The one aromatic residue at this site is a phenylalanine on a helix of the target, a putative transcriptional regulator from Paenibacillus (the chain shown may be one domain of it). Around it lies a mostly greasy surface of isoleucines and leucines, edged by a polar loop. The binder is a 66-residue minibinder.

Target sequence: MQTPAITRIGATIRAFRKSRNLTLEQFAELTDSTVSYIGTIERGEQNITIQTLDKIAQAFDIDIFDLLSVSQVPNETIREVQALLLQQDDFHQKKFLAILKEFVKSPENGK

Starting binder sequence: MSEQARRLAEIIYDIMKIQYPEAKEFSEEEREMIINKILYDLERDPNKEFGDLIDENYEEMKKLRQ

The two are predicted to dock like this:
Amino acid sequence: MQTPAITRIGATIRAFRKSRNLTLEQFAELTDSTVSYIGTIERGEQNITIQTLDKIAQAFDIDIFDLLSVSQVPNETIREVQALLLQQDDFHQKKFLAILKEFVKSPENGK
Amino acid sequence: MSEQARRLAEIIYDIMKIQYPEAKEFSEEEREMIINKILYDLERDPNKEFGDLIDENYEEMKKLRQ
Repeated sequence: MQTPAITRIGATIRAFRKSRNLTLEQFAELTDSTVSYIGTIERGEQNITIQTLDKIAQAFDIDIFDLLSVSQVPNETIREVQALLLQQDDFHQKKFLAILKEFVKSPENGK
Repeated sequence: MSEQARRLAEIIYDIMKIQYPEAKEFSEEEREMIINKILYDLERDPNKEFGDLIDENYEEMKKLRQ
């Protein structure tokens, strides 16, 4: 059953999978699942259990709170940025923030 | 234990607002009722489907508001 909430969660799972450079086959193996089933989840065609969401979060080395929190973000690009950063330790997250701050100081921003 | 379960129920409520934008207009008291009910459902059935947690609790709140 495809709903806005389930579709958002599926898109978020896809963002995490892509951020880890995993194919659907590799992801299915990590979650002891089939490619077909994972595909339906990512497309928002499965009403999954909390237990299944927890399994998926563990496969990405995050907790279920991280997965669901990223799902609340409507912008796909920002979700992917968050998924990438959640692989990084505190030092590299801070380094990324410093780089981003320099990027947004572009002369085109009129300062 | 109950702190983490409460946190999960709160996040599920926030995701409910993606499904049902009208939930954004619920009062703080109504928000607390929904979150407590989601928490109750999770404690009784840890295998509950995610969409059902959202749909059933939203529909229950709608009935109480009428």

That phenylalanine is F65. In the starting design, Q4, R7, L8 and I11 on the binder's first helix all rest against it, and I11 also reaches target L68, as does I15. Near the end of that helix, I18 sits on target P4 and R8, while Q19 hydrogen-bonds to T3 and to the backbone of A5. On the other side, binder F50 fills a pocket made by target I6, I9, I50, L53 and L68. Next to it, binder E49, G51 and D52 hydrogen-bond to target N47.

No lab measurement stands behind this page: a structure prediction model supplies the poses, and its own rating of the interface calls each effect. Each mutant is built on the incumbent, the best design so far.

## E49D

Consequence of E49D: predicted binding is preserved. Position 49 is in the binder loop just before helix 4. The glutamate hydrogen-bonds to target N47 and lies against it; the aspartate keeps the touch but loses the bond. Both are acids, and the shorter one probably falls short of N47, a loss that seems to cost little here. The starting design remains the incumbent.

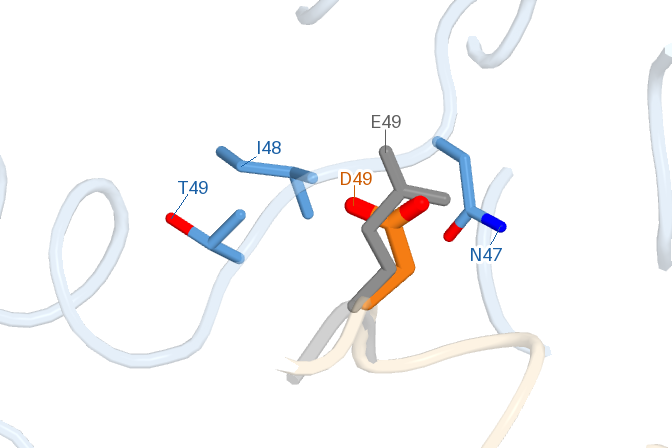
Close-up of E49D beside target N47, I48 and T49, with the old side chain gray, the new one orange and the target blue. The close-ups each come from a single predicted structure, whose polar contacts are dashed; the text goes by what most predictions agree on, which may be fewer bonds.

## A5L and I18A

The A5L/I18A mutant is predicted to bind the target better. Both swaps are on helix 1. Position 5 has no steady target contact before or after, whereas I18 gives up its hold on target P4 and R8 when it becomes alanine. Neighbors rearrange: Q19 trades T3 for P4, I15 gains Q72, and F50 gains A5. Perhaps the smaller alanine makes room for these shifts, but the pair was not separated. Both swaps carry forward.

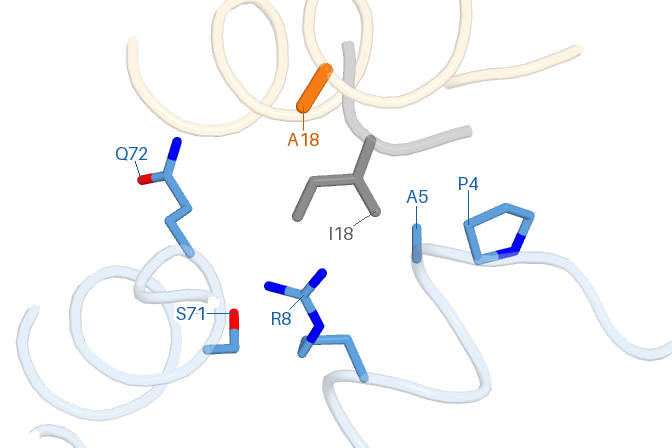
Close-up of I18A with target P4, A5, R8, S71 and Q72.

## N47G, F50H and G51L

Basically, N47G, F50H and G51L together push predicted binding downward, and a long way. No reliable placement of the mutant emerges, so there are no new contacts to read. In the incumbent, binder N47 only grazes target T49 and Q51, F50 fills the greasy pocket, and G51 hydrogen-bonds to target N47 through its backbone. Histidine is more polar than phenylalanine and probably suits that pocket less, though the three swaps can't be told apart. The incumbent stays.

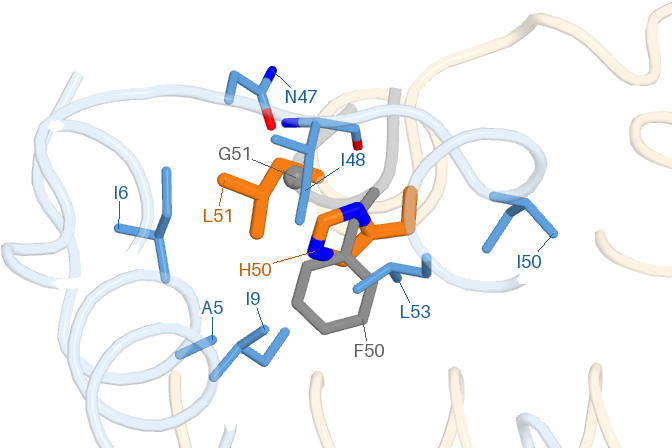
Close-up of F50H and G51L near target A5, I6, I9, N47, I48, I50 and L53.

## R7Y and E49D

Effect of R7Y with E49D on target engagement: predicted to be far lower than the incumbent's. R7, on helix 1, lies along target F65, and E49 both touches and hydrogen-bonds to target N47. The model finds no dependable pose for the mutant. Tyrosine can in principle stack on a phenylalanine, so the contacts don't explain the drop, and nothing here says which swap matters more. Neither is kept.

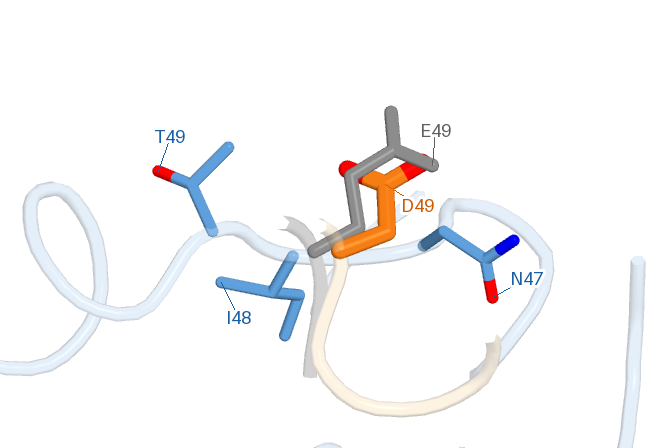
Close-up of E49D with target N47, I48 and T49.

## L42K, P46L and E49V

Mutations L42K, P46L and E49V; predicted binding call: greatly weakened relative to the incumbent. L42, on helix 3, sits against target I50. P46, in the loop, makes only slight contact with Q51, and E49 hydrogen-bonds to N47. The new pose is too uncertain to interpret. Lysine would bring a charge to a greasy contact and valine can't replace the glutamate's side-chain bond, so either may contribute, but the blame can't be divided. The incumbent stands.

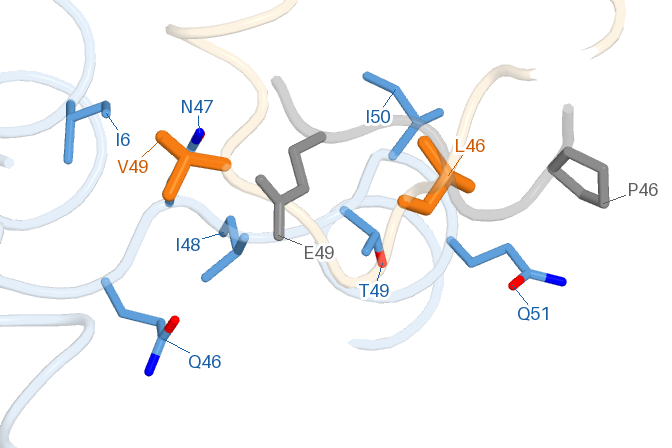
Close-up of P46L and E49V, laid onto the earlier design's pose, near target I6, Q46, N47, I48, T49, I50 and Q51.

## Q19N, L42S and F50R

The binder bearing Q19N, L42S and F50R is predicted to engage the target far less tightly than the incumbent does. Q19 touches P4 and hydrogen-bonds to the backbone of A5, L42 covers I50, and F50 fills the pocket of A5, I9, I50, L53 and L68. With all three replaced, the model can't settle the complex. A charged arginine is probably a poor guest among those greasy side chains, though the other two swaps may also hurt. None is kept.

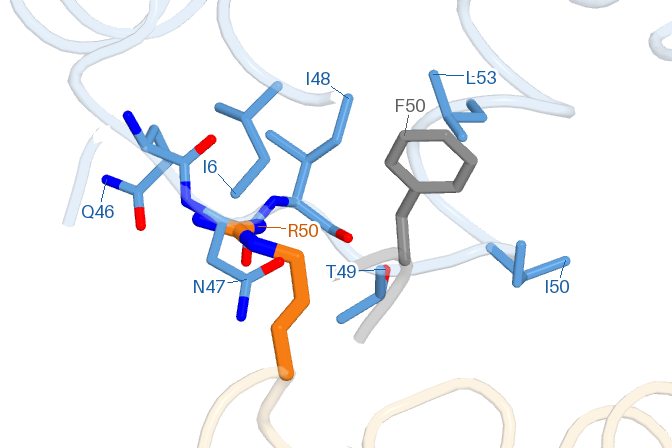
Close-up of F50R, laid onto the earlier design's pose, with target I6, Q46, N47, I48, T49, I50 and L53.

## Q19F

Consequence of Q19F: predicted binding is weakened. This single swap near the end of helix 1 gives a clear reading. Phenylalanine touches more of the target than glutamine did, meeting P4, A5 and R8, but it can't hydrogen-bond to the backbone of A5. That lost bond is the likely cost, and the extra contact doesn't appear to repay it. Q19 stays.

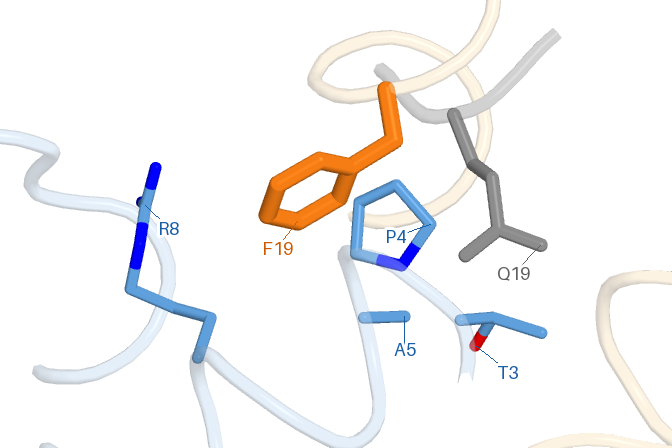
Close-up of Q19F with target T3, P4, A5 and R8.

## E49D, on the newer incumbent

The E49D mutant is now predicted to bind the target far worse. Its local change matches the one seen on the starting design: the touch on target N47 survives and the hydrogen bond goes. This time, F50 also loses A5. Neither loss settles the matter, since the starting design lacked that A5 contact too. The fair reading is that this swap depends on its background, for reasons the contacts don't show. E49 stays.

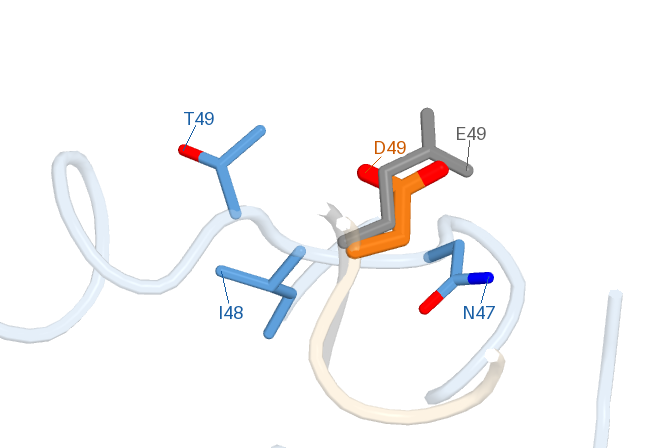
Close-up of E49D in the newer background, with target N47, I48 and T49.

## D41E and F50Y

Basically, D41E with F50Y pushes predicted binding upward. D41, on helix 3, has no steady target contact, and neither does the glutamate. At position 50, tyrosine keeps every contact phenylalanine had: A5, I9, I50, L53 and L68, plus the backbone bond with I48. The pocket seems to accept an aromatic ring with a hydroxyl added. P46 also gains a backbone bond with target Q51. Which swap helps is unresolved, and both carry forward.

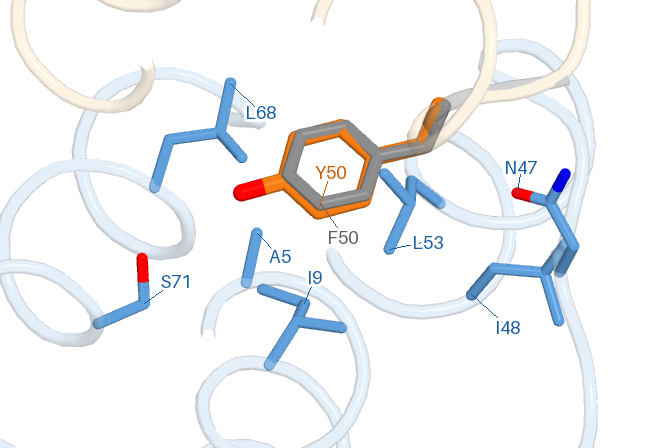
Close-up of F50Y with target A5, I9, N47, I48, L53, L68 and S71.

## L39A

Effect of L39A on target engagement: predicted to be better than the incumbent's. Position 39 is on helix 3 and has no steady target contact with either side chain, so any benefit must be indirect. Two helix 1 residues, L8 and I12, now reach target L68. A smaller side chain may let the binder's own helices settle differently, but the contacts can't confirm that. L39A joins the incumbent.

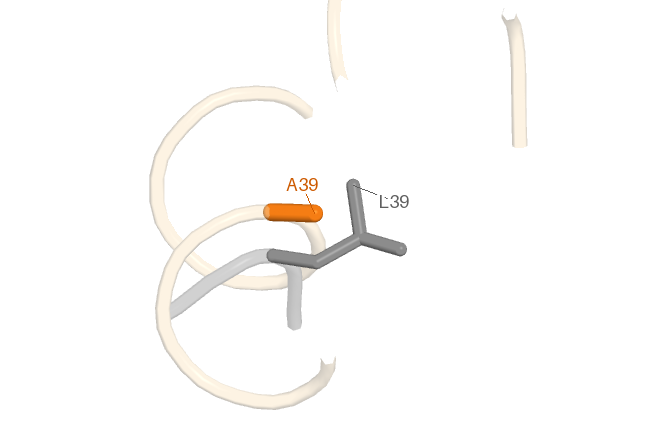
Close-up of L39A, where no target residue is near enough to be drawn.

## R7F, E49D and I54E

Mutations R7F, E49D and I54E; predicted binding call: far weaker than the incumbent. R7 lies on target F65, E49 hydrogen-bonds to N47, and I54, on helix 4, makes only light contact with A5. The mutant has no trustworthy pose. E49D alone was already predicted to be harmful in an earlier incumbent, so it may account for much of this. The contributions of R7F and I54E remain unknown, and all three are dropped.

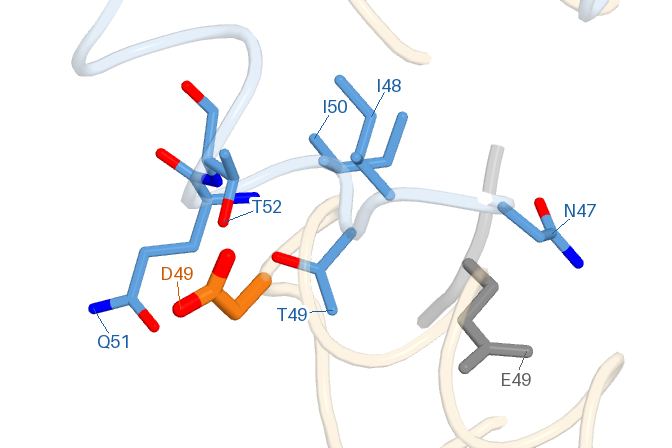
Close-up of E49D, laid onto the earlier design's pose, with target N47, I48, T49, I50, Q51 and T52.

## Y50W

The binder bearing Y50W is predicted to engage the target far less tightly than the incumbent does. Oddly, tryptophan looks busy: it gains I6, a side-chain bond to the backbone of A5 and a backbone bond to N47. It keeps A5, I9, L53, L68 and the I48 backbone bond, but gives up I50, while I15 loses L68. Its ring system is probably too large for the pocket, and more contacts don't mean a better fit. Y50 stays.

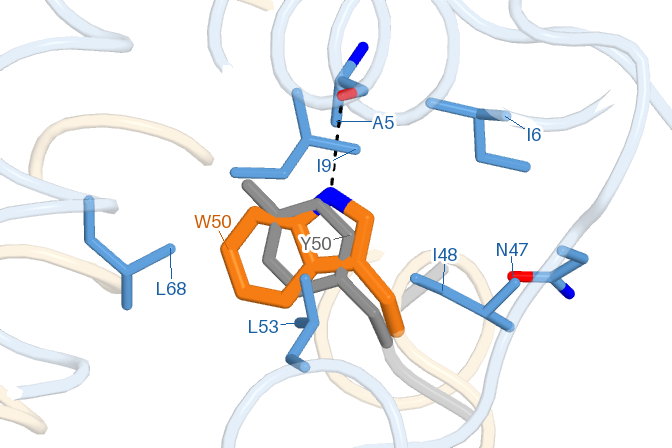
Close-up of Y50W with target A5, I6, I9, N47, I48, L53 and L68.

## L42M and D52Y

Consequence of L42M with D52Y: predicted binding is weakened. Methionine at position 42, on helix 3, still covers target I50. On helix 4, D52 gives up its hydrogen bond to N47, and the tyrosine that replaces it only skims that residue. Y50 gains I6, with no visible benefit. Losing the acid's bond is the likelier cause, but L42M was not tested alone. Both swaps are dropped.

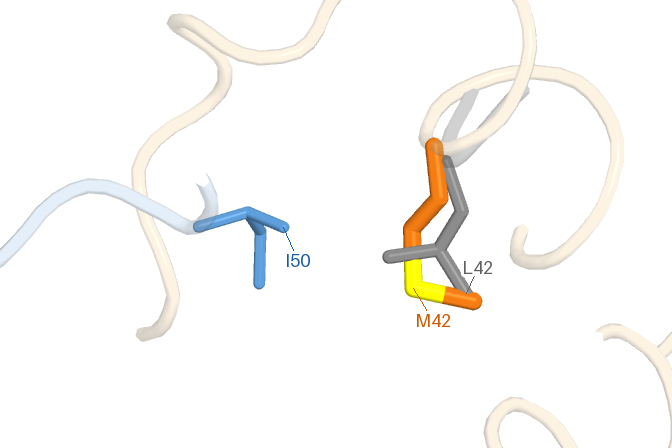
Close-up of L42M against target I50.

## I12L and D14L

The I12L/D14L mutant is predicted to bind the target far worse. Both positions are on helix 1. I12 rests on target L68, while D14 has only a passing contact with Q72. The model offers no firm pose. D14L replaces a charged side chain with a greasy one next to a polar glutamine, which may suit Q72 less. With two swaps at once, that is only a guess. The incumbent holds.

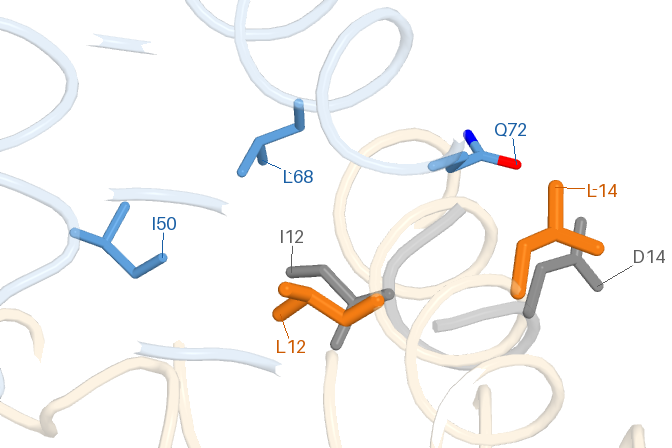
Close-up of I12L and D14L with target I50, L68 and Q72.

## Y50E

Basically, Y50E pushes predicted binding sharply downward. Tyrosine fills the pocket of A5, I9, I50, L53 and L68, and no confident arrangement survives its replacement. This is a single swap, so the effect belongs to position 50. A negative charge probably pays a high price for entering a greasy pocket, and glutamate has no ring to fill it. Y50 stays.

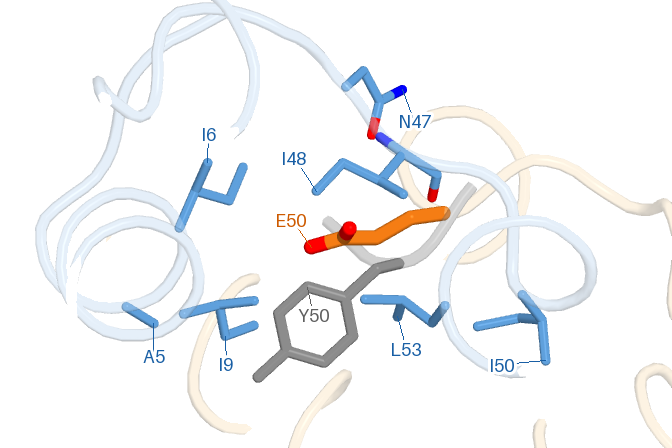
Close-up of Y50E with target A5, I6, I9, N47, I48, I50 and L53.

## I12L

Effect of I12L on target engagement: predicted to be lower than the incumbent's. Leucine and isoleucine are the same size and equally greasy, yet the new side chain only brushes L68, and L8 loses both I64 and L68. Y50 picks up I6. The difference in branching probably matters here. The drop is smaller than when D14L came along, which suggests that D14L adds harm of its own. I12 stays.

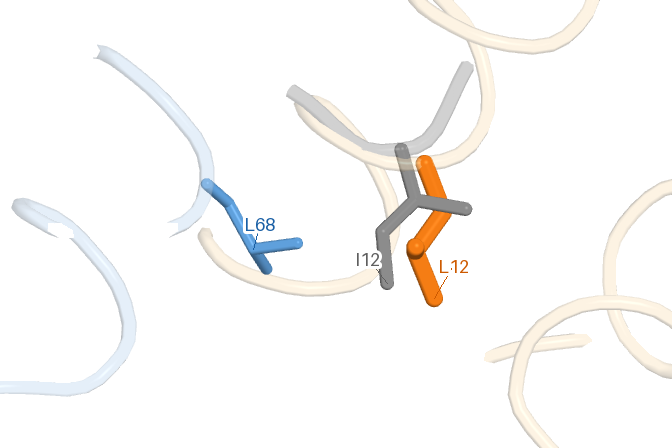
Close-up of I12L against target L68.

## R7V, L8F and G51H

Mutations R7V, L8F and G51H; predicted binding call: far weaker than the incumbent. R7 lies on F65, L8 sits between I64 and L68, and G51 hydrogen-bonds to N47 through its backbone. The mutant's pose can't be trusted. Phenylalanine is bulkier than leucine and histidine far bulkier than glycine, so crowding is plausible at either place. None of the three is isolated, and none is kept.

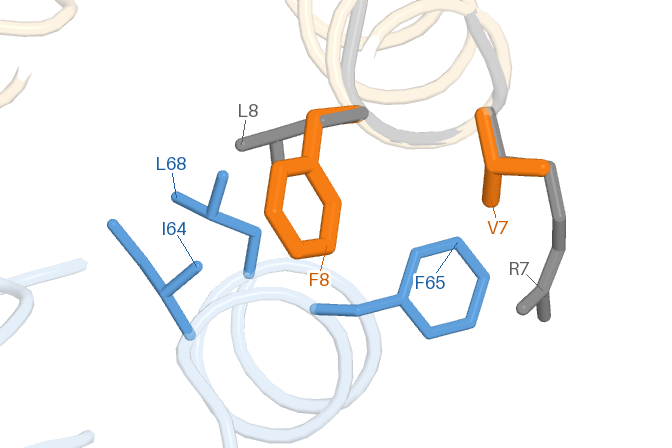
Close-up of L8F and R7V, laid onto the earlier design's pose, with target I64, F65 and L68.

## R7A, I11L and E49P

The binder bearing R7A, I11L and E49P is predicted to engage the target more tightly than the incumbent does. Alanine at position 7 leaves only a light touch on F65, leucine at 11 keeps F65, L68, S69 and Q72, and proline at 49 still lies against N47 without the glutamate's hydrogen bond. L8 and I15 both lose L68. The contact list shrinks, so it doesn't explain the gain. Proline's rigidity may steady the loop, but no swap can be credited alone. All three carry forward.

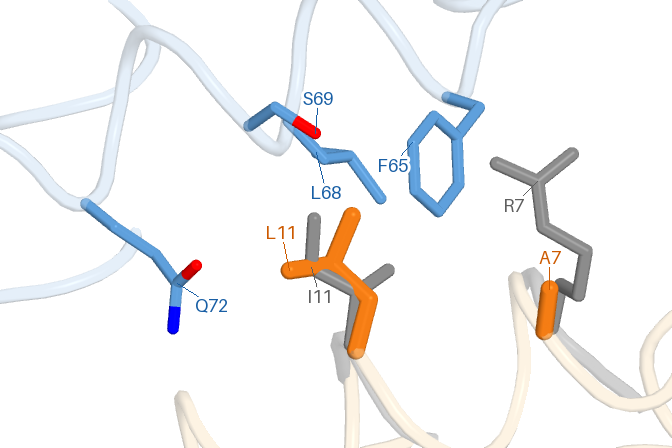
Close-up of I11L and R7A with target F65, L68, S69 and Q72.

## Where the design ends up

This last mutant is the overall best, predicted to be far better than the starting design. It carries A5L, R7A, I11L, I18A, L39A, D41E, E49P and F50Y.

Final binder sequence: MSEQLRALAELIYDIMKAQYPEAKEFSEEEREMIINKIAYELERDPNKPYGDLIDENYEEMKKLRQ

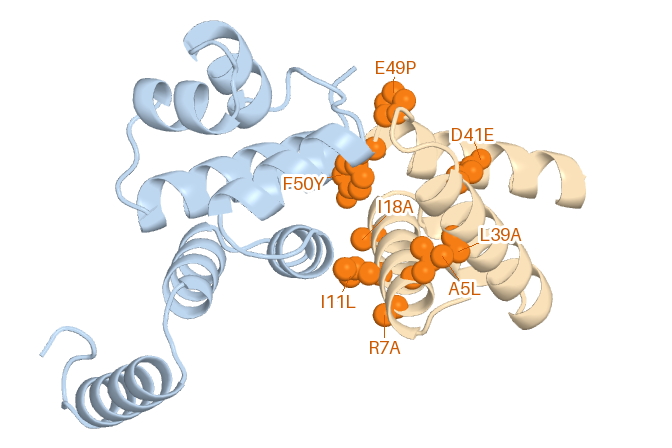
The whole final complex, with the target pale blue, the binder pale orange and the side chains that differ from the start shown as orange spheres.

## What this target wants from a binder

The predictions favor an aromatic ring of modest size at binder position 50, in the pocket of A5, I9, I50, L53 and L68. Phenylalanine works and tyrosine came in with an improvement, while tryptophan and glutamate each fail badly alone. Histidine and arginine appear only in failed combinations, which fits the pattern without proving it.

Helix 1 needs greasy side chains at 8, 11, 12 and 15, facing I64, F65, L68 and Q72. Shape counts as well as greasiness: isoleucine is preferred to leucine at 12, while leucine is at least tolerated at 11. At 7, alanine belongs to the best design, and tyrosine, phenylalanine and valine appear only in failed sets, so a small residue is a reasonable but unproven choice. Alanine at 18 also arrived with a gain. Glutamine at 19 is worth keeping for its bond to the backbone of A5.

Around target N47, the predictions favor keeping glycine at 51 and aspartate at 52, though their replacements were only tried alongside other swaps. Position 49 is the puzzle: aspartate is neutral in one background and very harmful in another, while proline sits in the best design. Leucine at 42 is a sensible cover for I50, with the same caution about combined swaps.

What to avoid is charge or excess bulk in the pocket at 50, and trading a hydrogen bond for more greasy surface, as Q19F does. Counting contacts is a poor guide: Y50W gains several and is predicted to be much worse, while the final trio loses some and is predicted to be better.